Mutations in a minibinder against an aspartyl-tRNA amidotransferase

A phenylalanine on a surface helix marks this site on the target, an aspartyl-tRNA amidotransferase from Chloroflexota. Nearby glycines leave room around its ring, and arginines and glutamates border the patch. All structures and binding effects described here are predicted by computation, and none was measured in an experiment.

Target sequence: MALKDTLAGDLKDAIRGRDERRKSAIRLVMAAVKNAEVAEGELLDDAGVLKVITKEVRRHRESIEGFQKGGRQDLVDQEEAELAVLLAYLPPAMSREDIVKAAREVIAQAGAGGPADKGKVMPILISQLAGRAEGREINEVVTELLAEISNS

Starting binder, 63 residues: MLSEEEIRKILEAARKVLEAMGVSPEDLREVEREAVEFAEKVGGSASPDLGQRFAYRAAEPRQ

In silico complex, binder last:
């Protein structure tokens, strides 16, 4: 079942159950998905939807930090409740060990021998690991592994 | 850094949308007052996005 269909069904359930926080969080995601679809001119697949949710998670964490600093615990509580709902839609984050394993496989398949070959590896990994690992962490792992190869 | 003027501009830009959603002019003024107090406490760490999100969050119960 597509992630968009799951979100729509869960919204219906949240409305029926009068779960205001769950309703608010799901409506936020569905609105953000629609805005991204308009901007791109095409419908998002599950990977695109997961990217939207990941961005919203990051934004909620930034707001929590600011609201804590501003002494607005009431707004912190609201953001945290929504954040918990959003996190339930993401797959478990890959451990660094799992990212390393995947990166080594792609490096071997691409025939990459050092840092100059990063451009061959990164697009493949970003595509394969979308929604399960952030691009920054993937880049750190690939950079480290390619440096290890060139030092051996 | 957000100044009082920067916060006022963000709230002014959001005002028409919030009015269309049913937020009264009195409630908008109250949200603006709260936003100024918030910015004073956050100081230089406030961003335009944080200020805008604060305004929408603070106005939500007033719809």

In the starting model, binder Phe38 on helix 2 and Leu50, Phe54 and Arg57 on helix 3 surround that phenylalanine, target Phe67. Binder Arg53 and Arg57 pair with target glutamates, and binder Asp49 pairs with target Arg59. Each variant is made from, and compared with, the best design so far, called the parent. Mutations always refer to the binder.

(1) Ala58Gln, on helix 3, is expected to weaken binding greatly. Ala58 has no stable contact with the target, and the glutamine variant cannot be placed on the site reliably. No lost contact accounts for the result, and the starting design remains the parent.

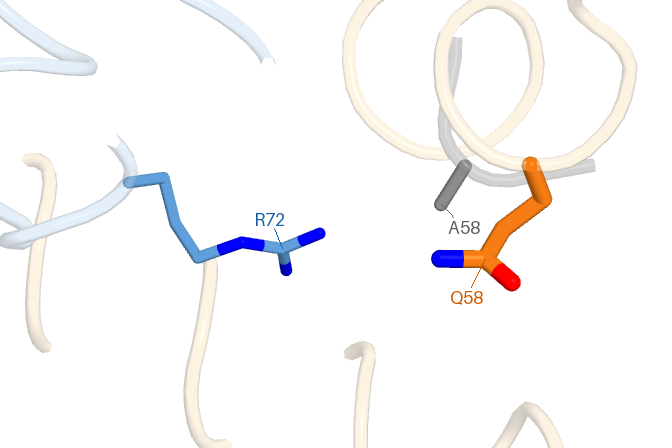
Ala58Gln overlaid on the parent's pose near target Arg72, with the old side chain in gray, the new one in orange and the target in blue. These views use one predicted model apiece and draw its polar contacts as dashes; the text counts only contacts that most of the models share.

(2) The complex between the target and the Ser24Asp variant is predicted to be far less tight than the parent's. Ser24 lies in the loop after helix 1 and makes no lasting target contact. Aspartate adds a negative charge there, but the contacts do not explain why the binding mode becomes uncertain. The mutation is dropped.

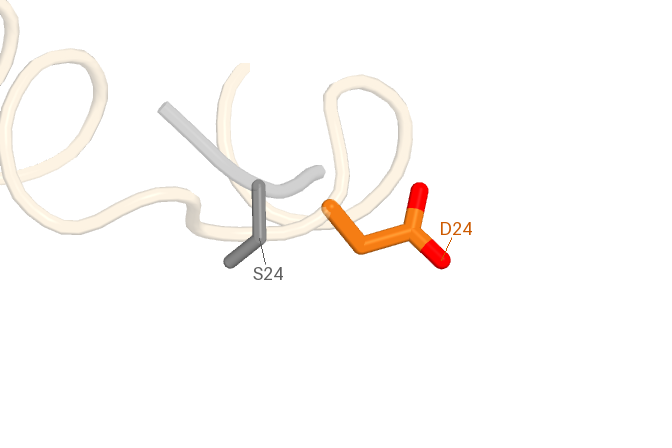
Ser24Asp overlaid on the parent's pose, with no target residue near enough to draw.

(3) The variant with Asp49Gln, Arg53Gln and Arg57Ile is computed to bind the target much less strongly than the parent. In the parent, these helix 3 residues form salt bridges: Asp49 to target Arg59, Arg53 to target Glu79, and Arg57 to target Glu79 and Glu82. All three become neutral, and no dependable complex emerges. Leaving the glutamates without partners is a plausible cause, although the mutations cannot be separated. The parent stays.

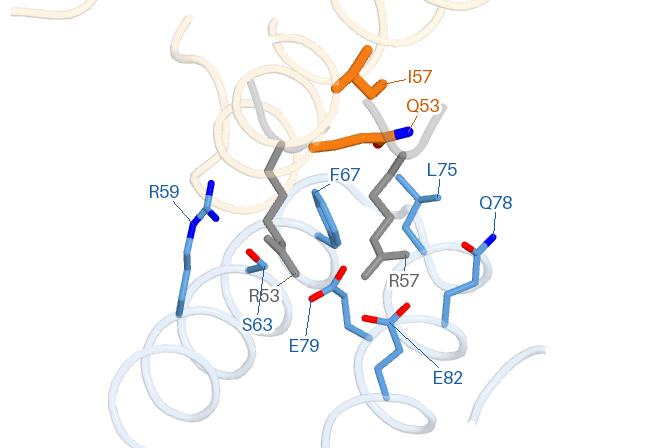
Arg53Gln and Arg57Ile overlaid on the parent's pose, with target Arg59, Phe67, Glu79 and Glu82.

(4) Phe38Leu, Asp49Ala, Leu50Phe and Arg53Ala together are expected to weaken binding sharply. Binder Phe38 and Leu50 both rest against target Gly66 and Phe67, so swapping their side chains moves bulk across a shared surface. The alanines also remove the partners of target Arg59 and, in part, Glu79. Either shape or charge could explain the poorly defined complex, and the set is discarded.

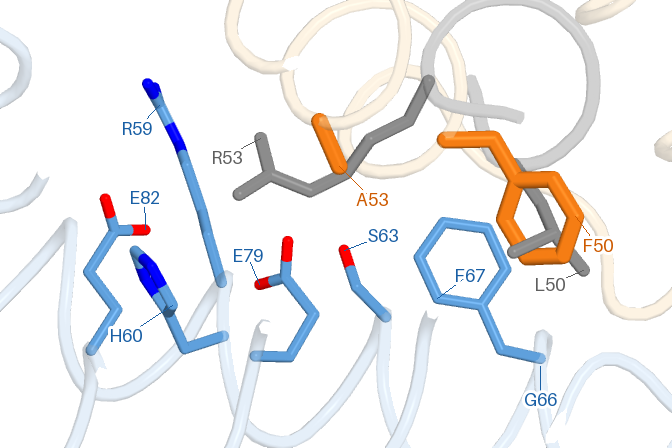
Arg53Ala and Leu50Phe, with target His60, Gly66, Phe67 and Glu79.

(5) With Val42Ala, Asp49Lys, Phe54Tyr and Arg57Lys, the modelled complex is much less tight than the parent's. Binder Val42 only grazes the target, whereas Phe54 lies against target Phe67, Arg72 and Leu75. Tyrosine may force a hydroxyl into that packing, and Lys49 may repel target Arg59, while position 57 keeps its charge. The variant has no trustworthy placement in which to check these ideas, and it is not kept.

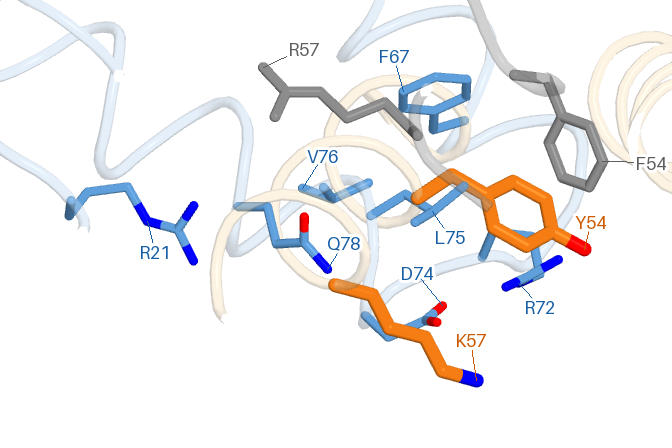
Arg57Lys and Phe54Tyr overlaid on the parent's pose, with target Arg21, Phe67, Arg72 and Leu75.

(6) For the variant with Phe38Asn, Lys41Ser, Val42Thr and Arg53Tyr, predicted binding is far weaker than the parent's. Small polar groups replace the helix 2 side chains around target Gly70. Tyrosine cannot reproduce the salt bridge from binder Arg53 to target Glu79, and may also miss its hydrogen bonds to target His60 and Ser63. With both contacting helices altered, the docking is unresolved, and the parent stands.

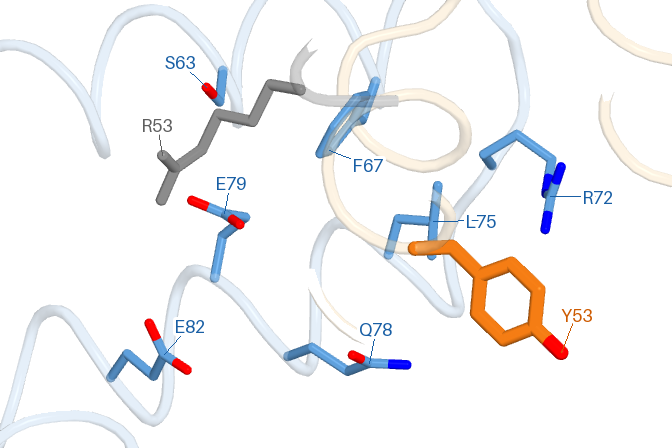
Arg53Tyr overlaid on the parent's pose, with target Ser63, Phe67, Glu79 and Glu82.

(7) Arg8Glu, Leu11Arg, Phe54Leu and Ala55Ile are expected to reduce binding severely. Of the original residues, only Phe54 steadily touches the target, and leucine offers less surface to target Phe67 and Leu75. A charge in place of Leu11 on helix 1 might also disturb the binder's own core. No reliable complex distinguishes these possibilities, and the variant is set aside.

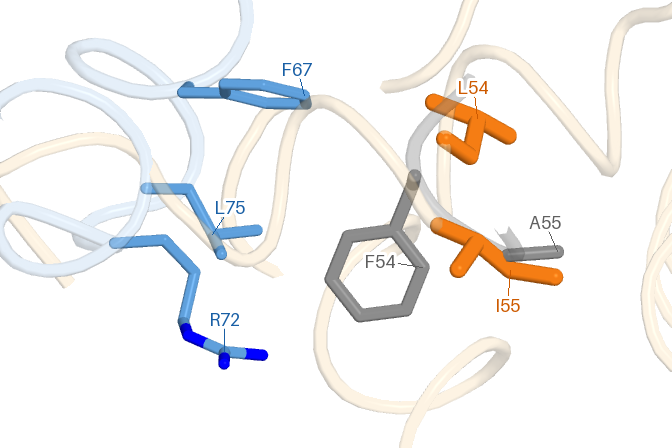
Phe54Leu and Ala55Ile overlaid on the parent's pose, with target Phe67, Arg72 and Leu75.

(8) The complex carrying Ala13Val, Leu18Ser, Met21Leu and Asp49Ala is predicted to hold far less tightly than the parent's. The three helix 1 positions have no stable target contacts, while Asp49Ala removes the salt bridge to target Arg59. Serine in place of a leucine could loosen the fold, but the bound geometry is uncertain and no single mutation can be blamed. The parent is retained.

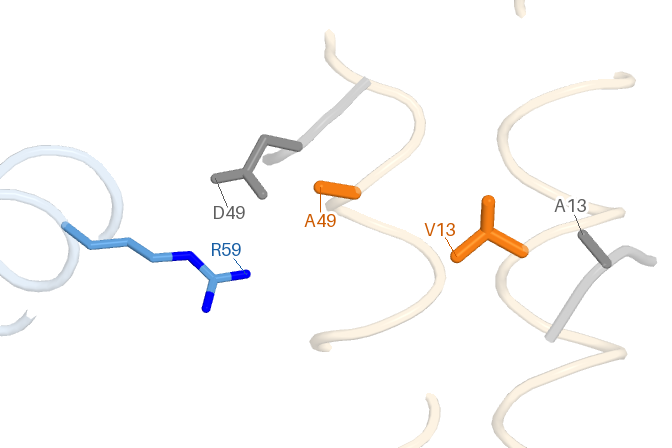
Asp49Ala and Ala13Val overlaid on the parent's pose, with target Arg59.

(9) The variant with Leu50Gly, Phe54Ile and Arg57Glu is computed to bind much less strongly than the parent. All three original side chains touch target Phe67. Glycine removes one outright, isoleucine replaces a flat ring with a branched group, and glutamate puts negative charge where target Glu79 and Glu82 had a positive partner. Any of these could explain the lack of a settled binding mode. None is carried forward.

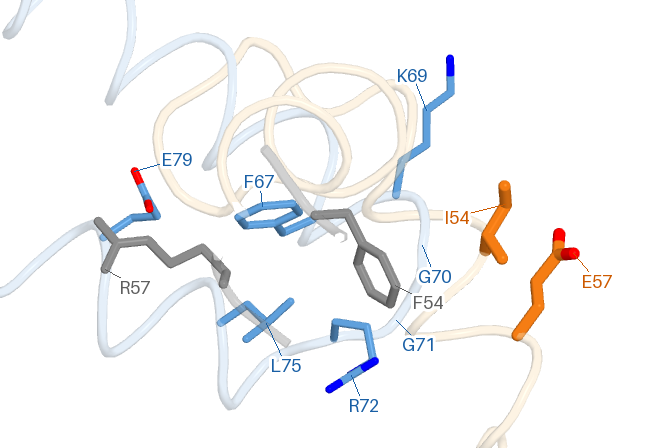
Arg57Glu and Phe54Ile overlaid on the parent's pose, with target Phe67, Arg72, Leu75 and Glu79.

(10) Phe38Asn alone is expected to weaken binding greatly. The parent's ring covers target Gly66, Phe67, Gly70 and Arg72, whereas the asparagine variant finds no convincing position. Glycines expose the helix backbone to a broad, flat side chain, and a small polar amide probably cannot cover the same area. Phe38 stays.

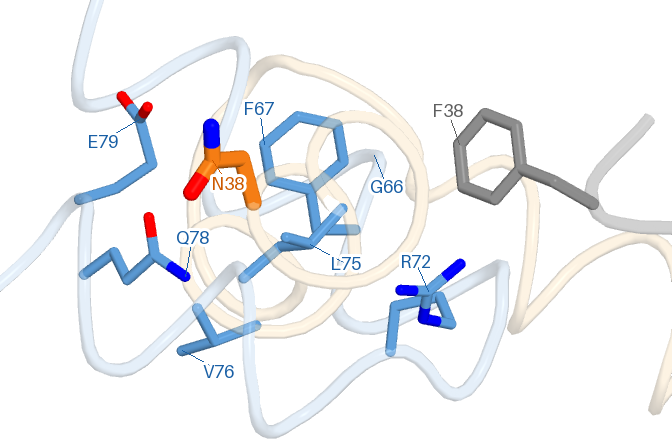
Phe38Asn overlaid on the parent's pose, with target Gly66, Phe67 and Arg72.

(11) The Leu50Tyr complex is modelled as far less tight than the parent's. Binder Leu50 fits against target Gly66 and Phe67, and with tyrosine the arrangement becomes uncertain. The position may need a medium-sized aliphatic group, which would also fit the earlier combinations containing phenylalanine or glycine. Leucine is retained.

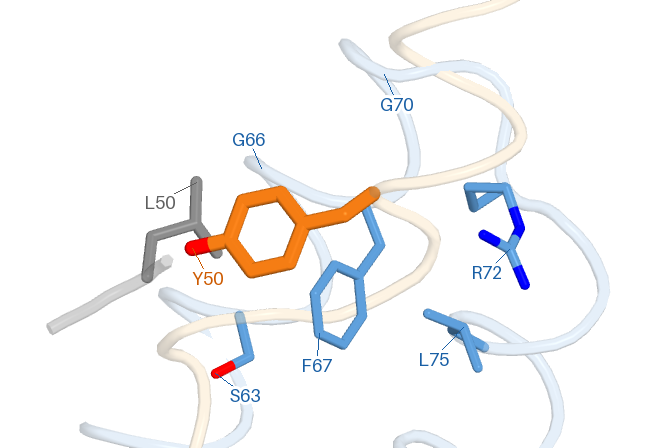
Leu50Tyr overlaid on the parent's pose, with target Ser63, Gly66, Phe67 and Gly70.

(12) The Asp49Ala variant is predicted to bind the target more strongly than the parent. Alanine gives up the salt bridge to target Arg59 and makes no stable contact of its own. Elsewhere, binder Val42 settles against target Lys69, and binder Arg53 gains a salt bridge to target Glu82 while losing its hydrogen bond to target Ser63. Removing an acid one helical turn from Arg53 may free that arginine to face the target's glutamates. The result also suggests that the accompanying mutations drove the losses in variants 4 and 8. This variant becomes the parent.

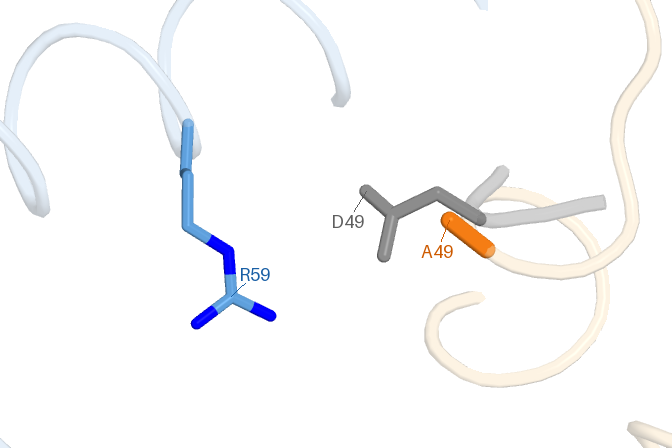
Asp49Ala, with target Arg59.

(13) Leu28Ala, Arg57Lys and Ala58Gln together are expected to improve binding. Binder Lys57 preserves the arginine's contact with target Phe67 and its salt bridges to target Glu79 and Glu82. It exchanges packing against target Leu75 for packing and a hydrogen bond with target Gln78, though it approaches the like charge of target Arg21. That arginine gains a salt bridge from binder Glu60. Binder Gln58 hydrogen-bonds to target Arg72, where alanine only brushed target Leu75, and binder position 28 on helix 2 has no steady contact before or after.

Ala58Gln was strongly unfavorable alone in the starting design, so its effect appears to depend on the surrounding sequence. No single mutation can be credited, and all three pass into the new parent.

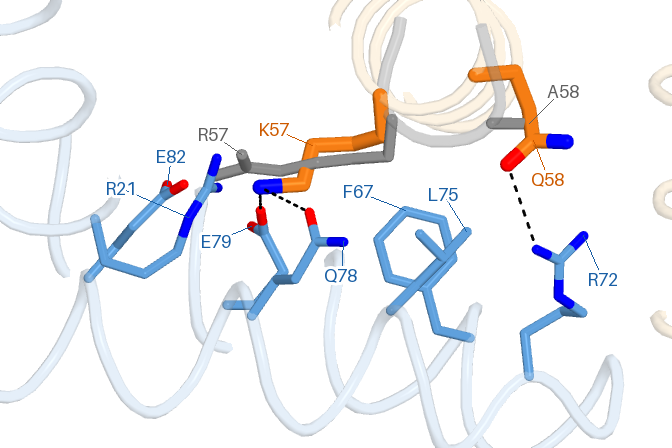
Arg57Lys and Ala58Gln, with target Arg21, Phe67, Arg72, Gln78, Glu79 and Glu82.

(14) The complex between the target and the Arg53Met variant is predicted to be much less tight than the parent's. In this parent, Arg53 leans on target Phe67 and bridges to target Glu79 and Glu82. Methionine keeps a long, flexible chain but has no charge, and no well-defined complex results. The charged tip therefore seems to matter, and arginine stays.

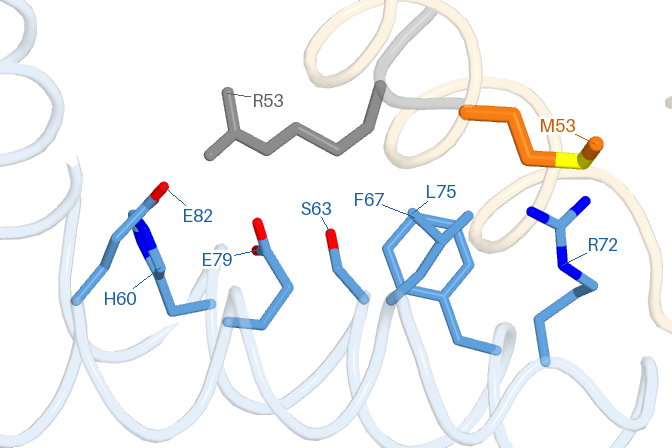
Arg53Met overlaid on the parent's pose, with target His60, Phe67, Glu79 and Glu82.

(15) For the variant with Phe38Leu, Arg53His and Lys57Ala, computed binding is far weaker than the parent's. Histidine is short and mostly neutral, and alanine is uncharged, so target Glu79 and Glu82 probably lose both partners. Leucine also removes the ring lying over target Gly66 and Gly70. The variant cannot be docked with confidence, and the parent is unchanged.

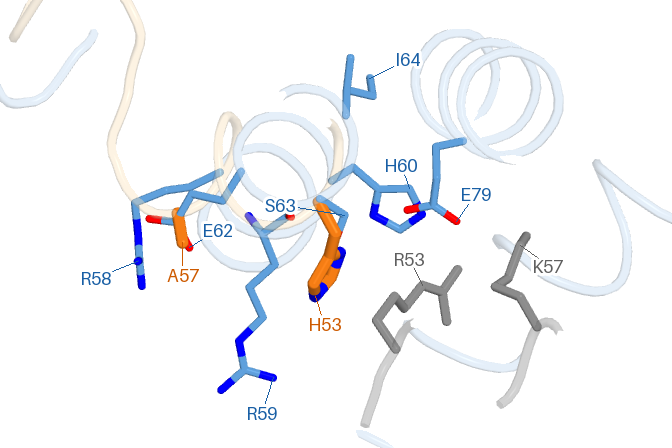
Lys57Ala and Arg53His overlaid on the parent's pose, with target Arg59, His60, Ser63 and Glu79.

(16) Lys9Arg, Ile10Val, Gly51Ile and Pro61Ala are expected to improve binding. None of these positions holds a target contact before or after, and binder Gln58 loses its hydrogen bond to target Arg72, so the contacts do not explain the gain. The first two mutations are conservative changes in helix 1. The others replace glycine and proline, both poor helix formers, and may steady helix 3, although that effect is not isolated. All four enter the parent.

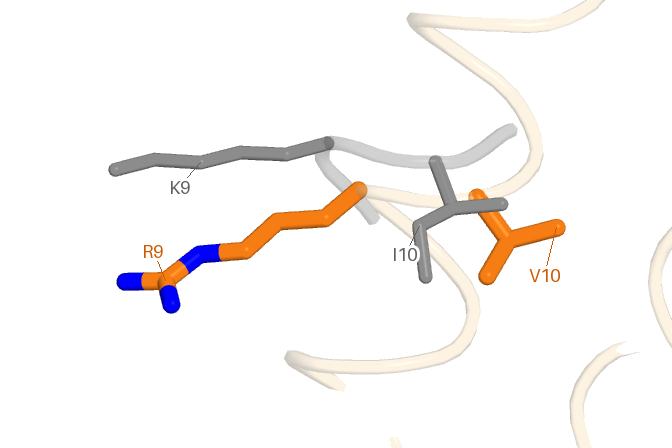
Lys9Arg and Ile10Val, with no target residue near enough to draw.

(17) With Arg53Tyr, Phe54Ile and Gln58Ser, the modelled complex is far less tight than the parent's. Binder Arg53 now hydrogen-bonds to target His60 as well as pairing with both glutamates, and binder Phe54 rests on target Phe67 and Leu75. Binder Gln58 makes only glancing contact. Losing the charge, the ring at position 54, or both may explain why the binding mode is no longer clear. The parent is kept.

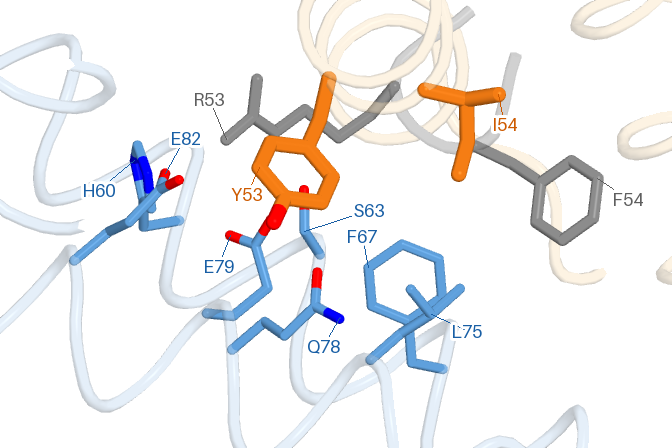
Arg53Tyr and Phe54Ile, with target His60, Phe67, Leu75, Glu79 and Glu82.

The best design overall is variant 16, which carries Lys9Arg, Ile10Val, Leu28Ala, Asp49Ala, Gly51Ile, Arg57Lys, Ala58Gln and Pro61Ala. It is predicted to bind far better than the starting design, and its interface is modelled with confidence.

Final sequence: MLSEEEIRRVLEAARKVLEAMGVSPEDAREVEREAVEFAEKVGGSASPALIQRFAYKQAEARQ

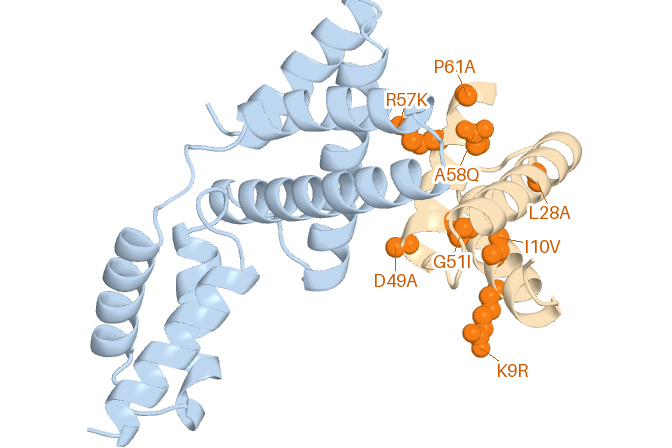
The final complex, with the target in pale blue, the binder in pale orange and side chains that differ from the start as orange spheres.

Against this target, the predictions favor a hydrophobic cluster around target Phe67: an aromatic ring at binder position 38, leucine at 50 and phenylalanine at 54. Single mutations support the first two, while position 54 was changed only in combinations. Beside this cluster, they favor long, positive side chains, arginine at 53 and lysine or arginine at 57, which lie against target Phe67 and reach target Glu79 and Glu82. At the rim of the final model, binder Lys41, Val42, Tyr56 and Glu60 meet target Gly70, Lys69, Leu28 and Arg21, respectively.

The predictions prefer alanine to aspartate at binder position 49, so a salt bridge to target Arg59 appears dispensable, and they may also favor a helix 3 without glycine or proline. They disfavor a small polar residue at binder position 38, a bulky aromatic at 50 and loss of the positive charge at 53. Every combination with a neutral or acidic residue at 57 is also predicted to bind much more weakly.